# Interface mutations in a minibinder designed against a Paenibacillus head-tail adaptor protein

The target is a head-tail adaptor protein from Paenibacillus.

Target sequence: MVKTNMIVKVQRHSQRYNENNNPIGDPEFQDVATGVHAFVRYVTGQLRQEEPGLLPTSTHLVRMQNTVRVLRPNDPTLSKPDRIVLNGRPYQVDAIDDIQFPGLYQIQLSEDMR

Starting binder sequence: MNLKNGILKLYPFKEEEYDDDEDEMATLGYFENKKAILNAWVMKYEGKFSYFVSVDPVDEIAKSIEVKSMEEAFKLFEKLIKEVQ

Predicted structure:
């Protein structure tokens, strides 16, 4: 099994506001964390045999510290799921599992951001 | 340390308990209040231990700071806890 130690970003779709509480432009993905260390595994047929709970659409399985606030995809504050940028490409957060509570998350990512 | 409206949790960690060839992450300390989430933590990668403190302030970009040792991680962690209270 191959784990890759990567530096990733976490991004969130959100509306910015000025000091007078007026919106600045349209909602867009913005960095909420940078320089985040993560162990990344590509989802292969072999990994699916080892991890039966993987979603059919998952392309990556990520472990990282939960002090970086990655919101669950059904969080009511989100208009779109969070995304993680790795190797210059954004991937959608589809599921978050606690491995060490509090402290460590395992996150499932998919391609095809809409 | 006096904690007002915050949660602090510390985890025991010994490098000798991680003596296989598996890469791993572990938490050393976790602190959360209304202003920030802070984490002291360690990464084992290719047999080497690296120590970090992560800072996730409300309304600011979260970041991780690498430090020289576990002692330096706890020093910075405690300093940042005081700063966000």
């Amino acid at each position: 099994m191959v784990k890759t130690n990567m530096i990733v970003k976490v991004q969130r779709h959100s509306q910015r506001y000025n000091e007078n509480n007026n919106p600045i432009g349209d909602p867009e993905f913005q960095d909420v964390a940078t320089g985040v260390h993560a162990f990344v595994r590509y989802v292969t047929g072999q990994l699916r045999q080892e991890e039966p709970g993987l979603l059919p659409t998952s392309t990556h399985l990520v472990r990282m510290q939960n002090t970086v606030r990655v919101l669950r995809p059904n969080d009511p504050t989100l208009s779109k799921p969070d995304r993680i940028v790795l190797n210059g490409r954004p991937y959608q957060v589809d599921a978050i599992d606690d491995i060490q509570f509090p402290g460590l998350y395992q996150i499932q990512l998919s391609e095809d951001m809409r | 340390m006096n904690l007002k409206n915050g949660i602090l949790k510390l985890y025991p960690f010994k490098e000798e308990e991680y003596d296989d060839d598996e890469d791993e992450m572990a938490t050393l300390g976790y602190f959360e209040n209304k202003k920030a989430i802070l984490n002291a933590w360690v990464m084992k990668y290719e047999g080497k231990f690296s120590y970090f403190v992560s800072v996730d302030p409300v309304d600011e970009i979260a970041k991780s700071i690498e430090v020289k040792s576990m002692e330096e991680a706890f020093k910075l962690f405690e300093k940042l806890i005081k700063e966000v209270q």

All structures and effects on binding described here are computational predictions, and none has been measured.

## 1. W41E+I61P

W41E+I61P is predicted to impair binding severely relative to the starting design. Originally, binder W41 lies against target H37 and Q65, and binder loop residue I61 against target D31 and A33. The candidate cannot be placed reliably on the target. Trading an aromatic surface for a charge could be responsible, as could constraining the loop with proline. The starting sequence remains the working design.

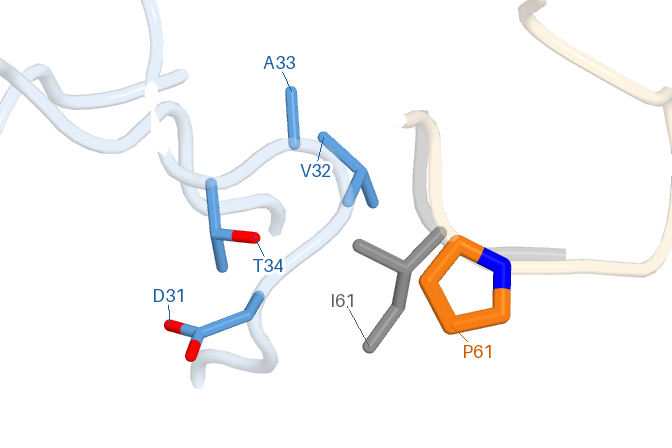
I61P overlaid on the earlier pose near target D31, V32, A33 and T34, with the old side chain gray, the new one orange and target residues blue. Dashes in these pictures mark polar contacts in a single prediction; the discussion ignores those that don't recur across predictions.

## 2. D56E+S64A

D56E+S64A gives a large predicted loss. In the working design, D56 on strand 4 contacts target T67 and forms a salt bridge with target R69, while S64 on strand 5 only grazes target G35. One mutation lengthens an acid and the other removes a hydroxyl. No dependable binding mode emerges, and the original contacts do not explain so large an effect.

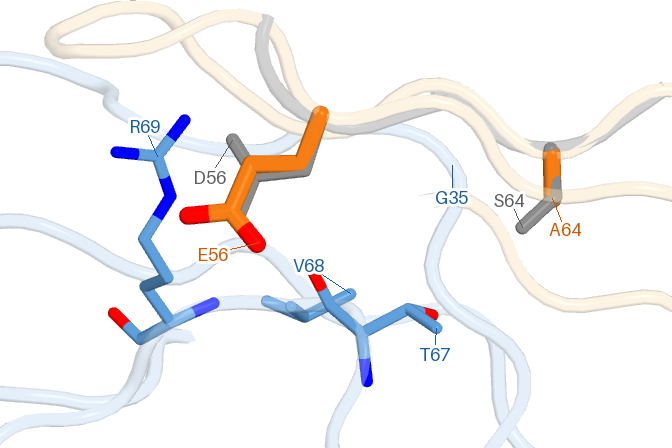
D56E+S64A overlaid on the earlier pose, with target G35, T67, V68 and R69.

## 3. A62S+S64Q

A62S+S64Q is predicted to improve binding greatly and becomes the working design. Binder S62 preserves alanine's contact with target A33 and its backbone hydrogen bonds to target V32 and T34. The longer binder Q64 now reaches target V36 and hydrogen-bonds to the backbone of target H37, plausibly anchoring more of strand 5, although neither mutation is tested alone. Elsewhere, binder M25 exchanges contact with target H37 for target M64.

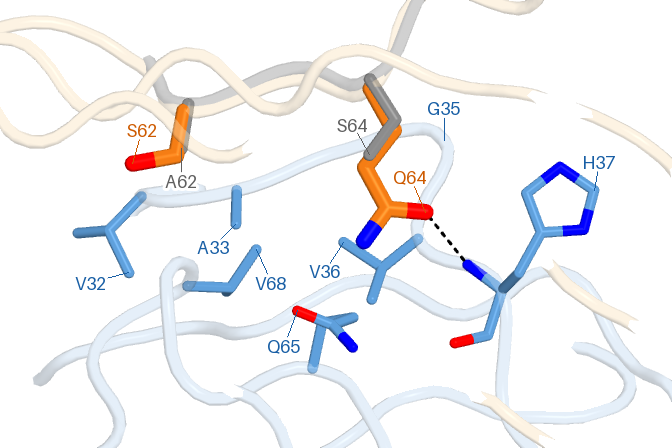
A62S+S64Q with nearby target residues, including V32, A33, V36 and H37.

## 4. Y11W+S62N

Y11W+S62N is computed to be strongly unfavorable. Binder Y11, on strand 1, ordinarily rests on target P102, and binder S62 pairs through its backbone with target V32 and T34. The candidate's placement is uncertain. Both side chains grow, so crowding at the proline or beside the paired backbones is a possible cause.

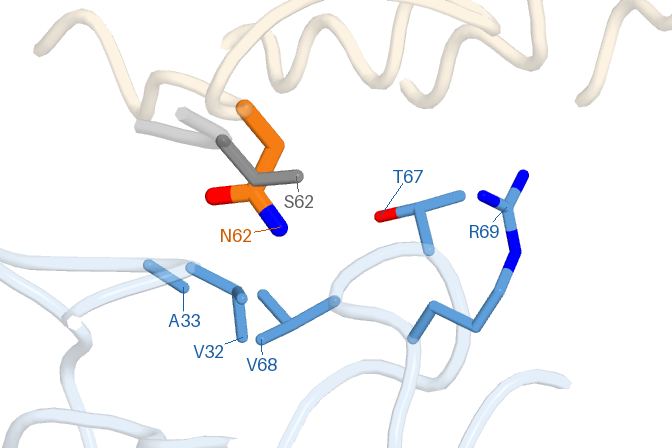
S62N with target V32, A33, T67, V68 and R69.

## 5. A26N+L38I

A26N+L38I is predicted to destabilize the complex. Both binder positions stay peripheral: residue 26 skims target Q65, and also Q100 after mutation, while residue 38 skims target T67. Binder S62 loses its backbone hydrogen bond to target T34, although binder T27 gains contact with target G103 and binder D56 bonds to the target R69 backbone. The penalty may therefore arise indirectly, through poorer backbone pairing.

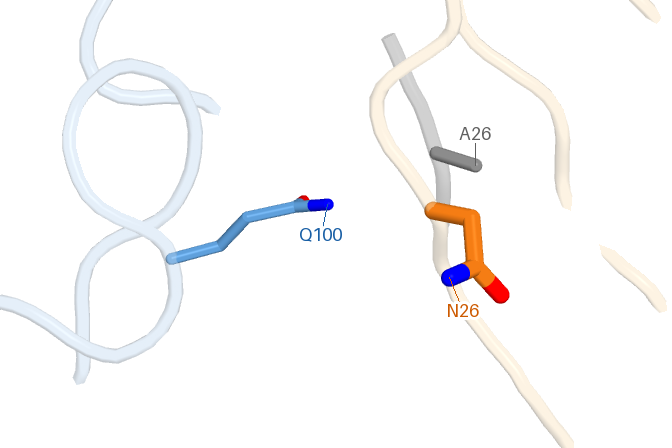
A26N beside target Q100.

## 6. M43Q+P57D

For M43Q+P57D, the predicted loss is large. In the working design, M43 on strand 3 lies against target N5 and F39, whereas P57 has only marginal contact with target R69. The candidate yields no trustworthy complex. A polar amide may suit the phenylalanine ring less well than methionine does, and removing proline may alter the shape of binder strand 4.

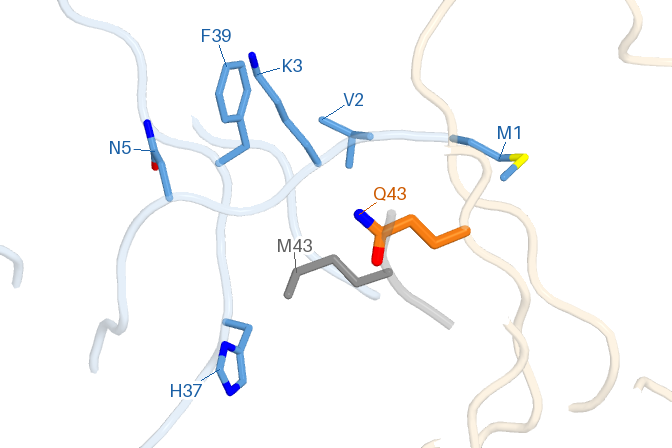
M43Q with surrounding target residues, including K3, N5, H37 and F39.

## 7. I61V+S62A

I61V+S62A leaves predicted binding essentially unchanged and is not adopted. Binder V61 touches target V32, A33 and T34, where isoleucine touched A33. Binder A62 retains the backbone hydrogen bonds to target V32 and T34. The serine hydroxyl thus appears dispensable, which suggests that S64Q drives the gain in candidate 3, provided I61V is not masking a loss.

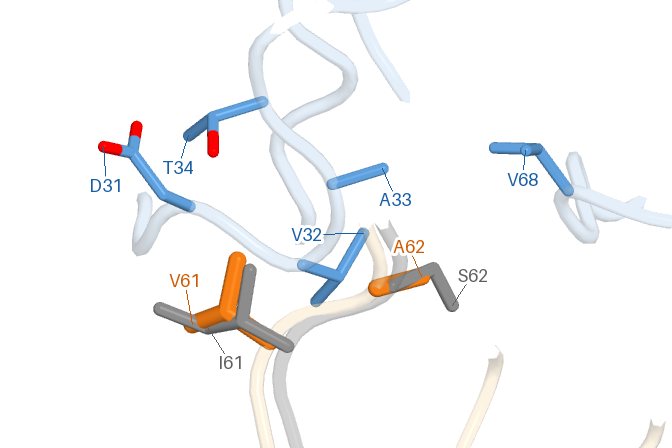
I61V+S62A with target D31, V32, A33, T34 and V68.

## 8. E22D+M25Q+E60M+K63A

E22D+M25Q+E60M+K63A is predicted to destabilize the complex sharply. Of the original binder residues, only M25 on strand 2 is well engaged, against target A38, F39, M64 and L104. Binder E22, E60 and K63 merely brush the target. Putting an amide into this hydrophobic patch is the likeliest cause, but simultaneous mutations and an unresolved binding mode prevent a firm assignment.

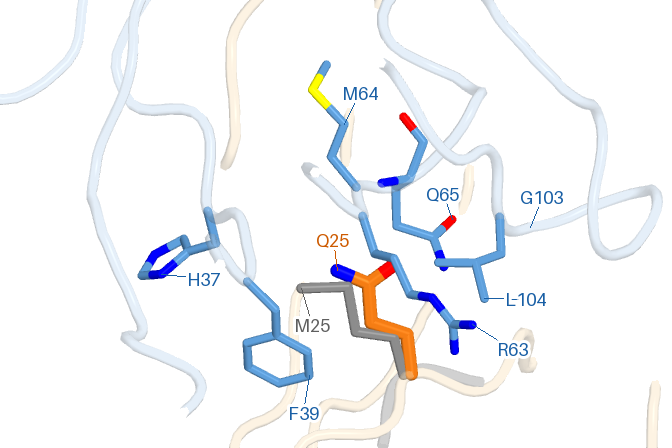
M25Q overlaid on the earlier pose, among target residues including F39, M64 and L104.

## 9. D56S+I61T

D56S+I61T is computed to be unfavorable. Binder S56 gives up the salt bridge with target R69 and instead hydrogen-bonds to the target T67 backbone. Binder T61 keeps contact with target A33 and adds V32, but brings a hydroxyl to these nonpolar residues.

Other contacts also shift. Binder T27 gains hydrogen bonds to the backbone of target P102 and G103, and binder M25 trades target M64 for H37. Binder Y11 and Y45 disengage from target P102 and F39, respectively. The loss may reflect this wider rearrangement as much as either local change.

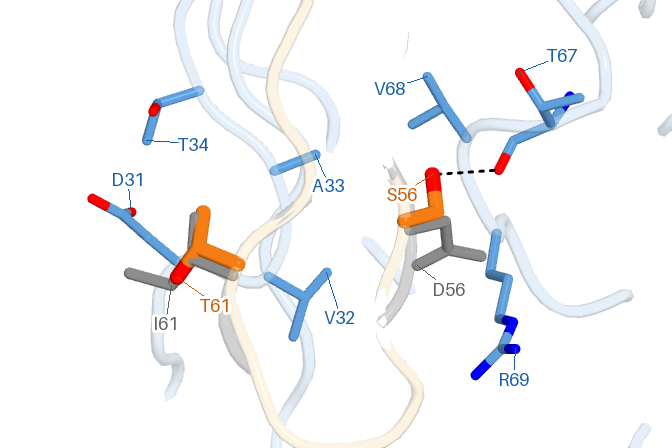
D56S+I61T with target residues including V32, A33, T67 and R69.

## 10. N39E+K63T

N39E+K63T brings a predicted gain, and both mutations enter the working design. On binder strand 3, E39 keeps asparagine's hydrogen bond to target Q65 and its contact with target T67, and adds a hydrogen bond to that threonine. The longer carboxylate side chain plausibly spans these donors better. Binder residue 63 remains at the fringe of target T34, though its contribution cannot be excluded. Binder M25 and Y30 also gain contacts with target Q65 and F101, respectively.

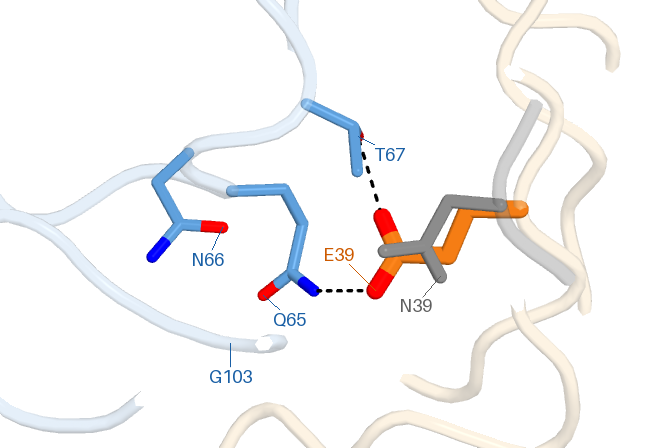
N39E with target Q65, N66, T67 and G103.

## 11. Y11F+D20N+D56N+E60K

Y11F+D20N+D56N+E60K is computed to be favorable and is carried forward in full. Binder F11 still rests on target P102, so that contact needs no hydroxyl. Binder residue 20 has no persistent partner before or after, and residue 60 continues to graze target V32. Binder N56 loses the salt bridge to target R69 and only brushes target T67 and V68, while binder I61 gains contact with target D31.

The salt bridge appears unnecessary in this background. The binder's reduced negative charge may help, but the contacts offer no clear explanation for the gain.

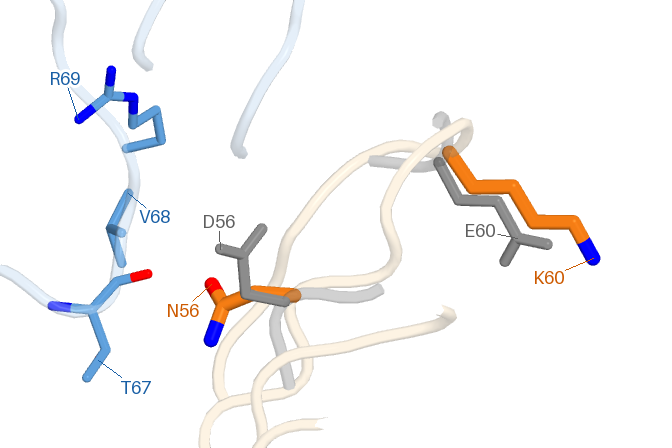
D56N+E60K with target T67, V68 and R69.

## 12. I37L+F52S

I37L+F52S is predicted to impair binding greatly. In the working design, I37 on strand 3 meets target T67 and F52 on strand 4 meets target H37. The candidate has no well-defined orientation. Serine removes the ring that lies against the histidine, a more drastic change than the altered branching of leucine, although either could contribute.

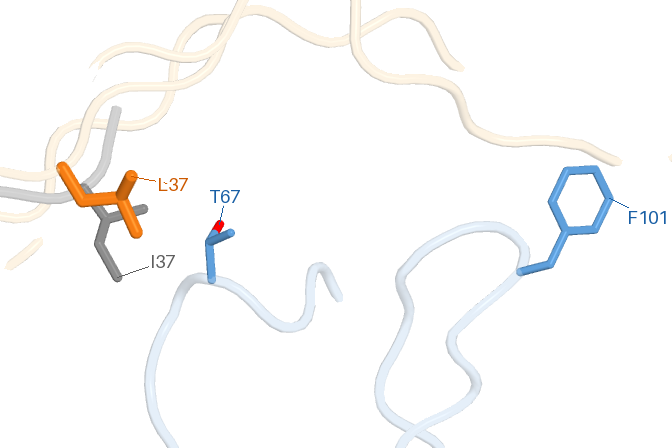
I37L with target T67 and F101.

## 13. M43L+F52Y

M43L+F52Y produces a large predicted loss. The contacts of binder M43 with target N5 and F39, and of binder F52 with target H37, give way to an unreliable model. Although both mutations are conservative, leucine introduces a branch and tyrosine a hydroxyl. At least one site may require a close fit that similar chemistry alone does not supply.

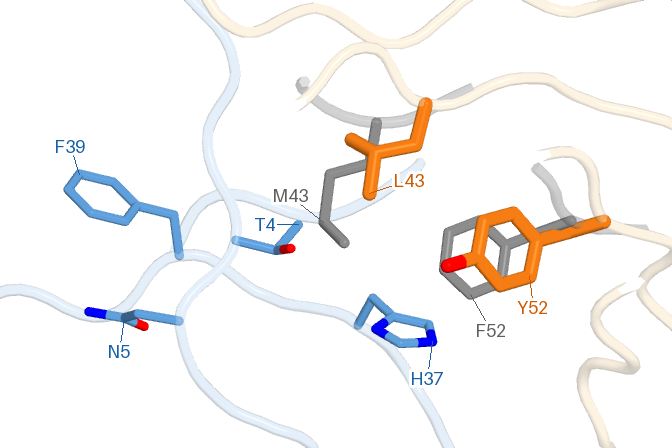
M43L+F52Y with target T4, N5, H37 and F39.

## 14. E24M+I61V

E24M+I61V is computed to be roughly neutral, and the working design is retained. Binder residue 24 only skims target F39 with either side chain. Binder V61 contacts target V32 and A33, in place of D31, A33 and T34. Binder Y45 gains target T4 as a partner, while binder M25 loses target Q65. Together with candidate 7, this suggests that position 61 accepts either branched aliphatic residue.

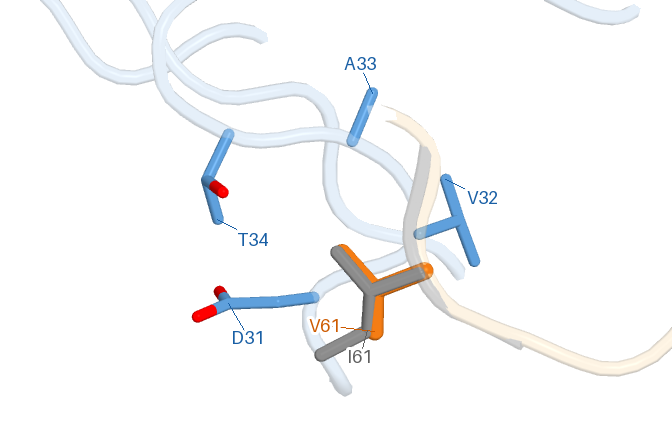
I61V with target D31, V32, A33 and T34.

## 15. T27F+E39T+W41T+Q64V

T27F+E39T+W41T+Q64V is predicted to be strongly destabilizing. Beforehand, binder T27 touches target P102, binder E39 hydrogen-bonds to target Q65 and T67, binder W41 covers target H37 and Q65, and binder Q64 hydrogen-bonds to target H37. No credible arrangement is found afterward. Threonine offers less reach than glutamate and less surface than tryptophan, valine cannot replace the amide's bonds, and phenylalanine may crowd the proline. These effects cannot be separated.

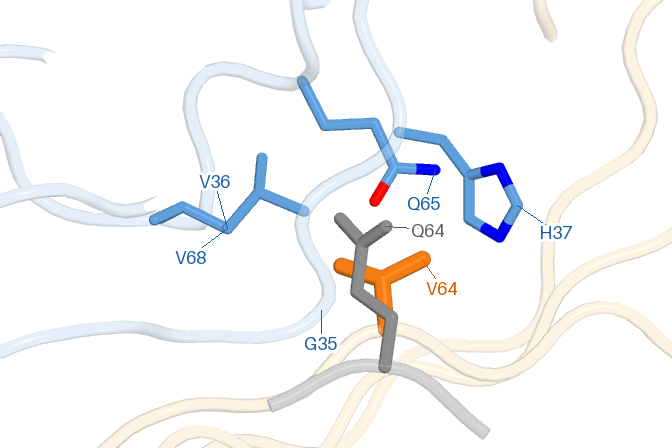
Q64V with target G35, V36, H37, Q65 and V68.

## 16. E39M+D59N+I61K+Q64S

With E39M+D59N+I61K+Q64S, binding is predicted to be severely impaired. Binder M39 lies against target Q65, T67 and G103 but lacks glutamate's hydrogen bonds. Binder K61 leaves target D31, A33 and T34 and only grazes V32. Binder S64 no longer reaches target V36 or H37, and binder residue 59 stays unengaged.

New contacts elsewhere, including a salt bridge from binder E24 to target R63, accompany further losses, including the bond from binder Y45 to the target N5 backbone. The result probably reflects weakening at several anchors at once.

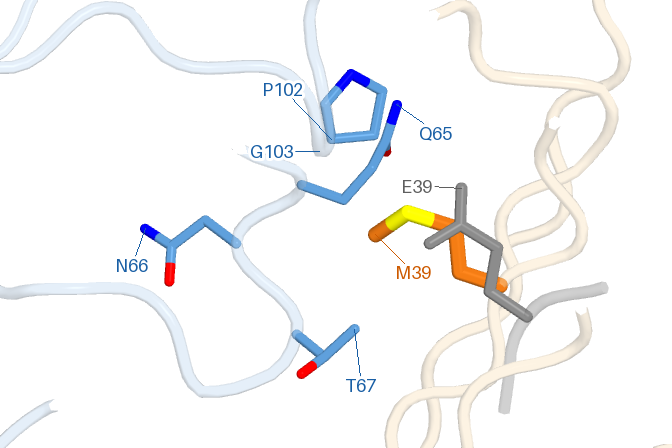
E39M with target Q65, N66, T67, P102 and G103.

## 17. F11V+F52K

F11V+F52K is computed to be highly unfavorable. It removes the binder rings that rest on target P102 and H37, respectively, and leaves the binding geometry undetermined. Valine may be too short to cover the proline, and flexible, charged lysine is probably a poor substitute for a flat ring against the histidine.

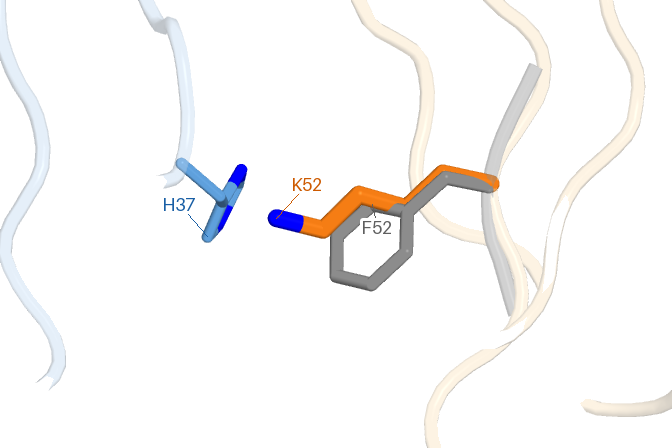
F52K overlaid on the earlier pose beside target H37.

## Final design

The best design is candidate 11, which carries Y11F+D20N+N39E+D56N+E60K+A62S+K63T+S64Q. It shows a large predicted gain over the starting binder, and its interface is modelled with confidence.

Final binder sequence: MNLKNGILKLFPFKEEEYDNDEDEMATLGYFENKKAILEAWVMKYEGKFSYFVSVNPVDKISTQIEVKSMEEAFKLFEKLIKEVQ

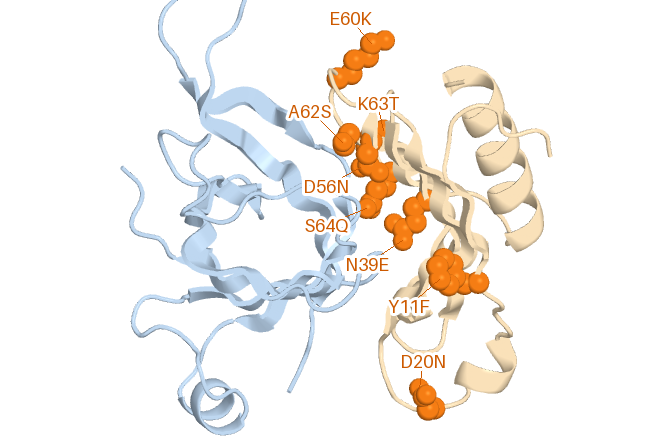
The final complex, with the target pale blue, the binder pale orange and side chains that differ from the start shown as orange spheres.

## What the predictions favor against this target

The predictions favor a binder whose strand 5 pairs with the backbone of target V32 and T34, with a small residue, alanine or serine, at binder position 62. Isoleucine or valine suits neighboring position 61, against target A33. Long polar side chains appear to extend the interface: binder Q64 hydrogen-bonds to target H37, and binder E39 bridges target Q65 and T67.

Aromatic and hydrophobic side chains supply most of the remaining contact. Binder W41 and F52 meet target H37, and binder M25, M43 and Y45 gather around target F39. Binder F11 and Y30, together with T27, cover target P102, while binder I37 meets target T67. Phenylalanine or tyrosine serves at binder position 11. A salt bridge to target R69 appears optional, although only asparagine replaces binder D56 in a favorable candidate.

The predictions argue against replacing binder M25, W41, M43 or F52, shortening binder E39 or Q64, enlarging binder residue 62 beyond serine, or putting proline or a polar residue at binder position 61. Every candidate with such a change shows a predicted loss, even the conservative M43L+F52Y. Because the mutations always occur in combination, these preferences at individual positions remain inferences.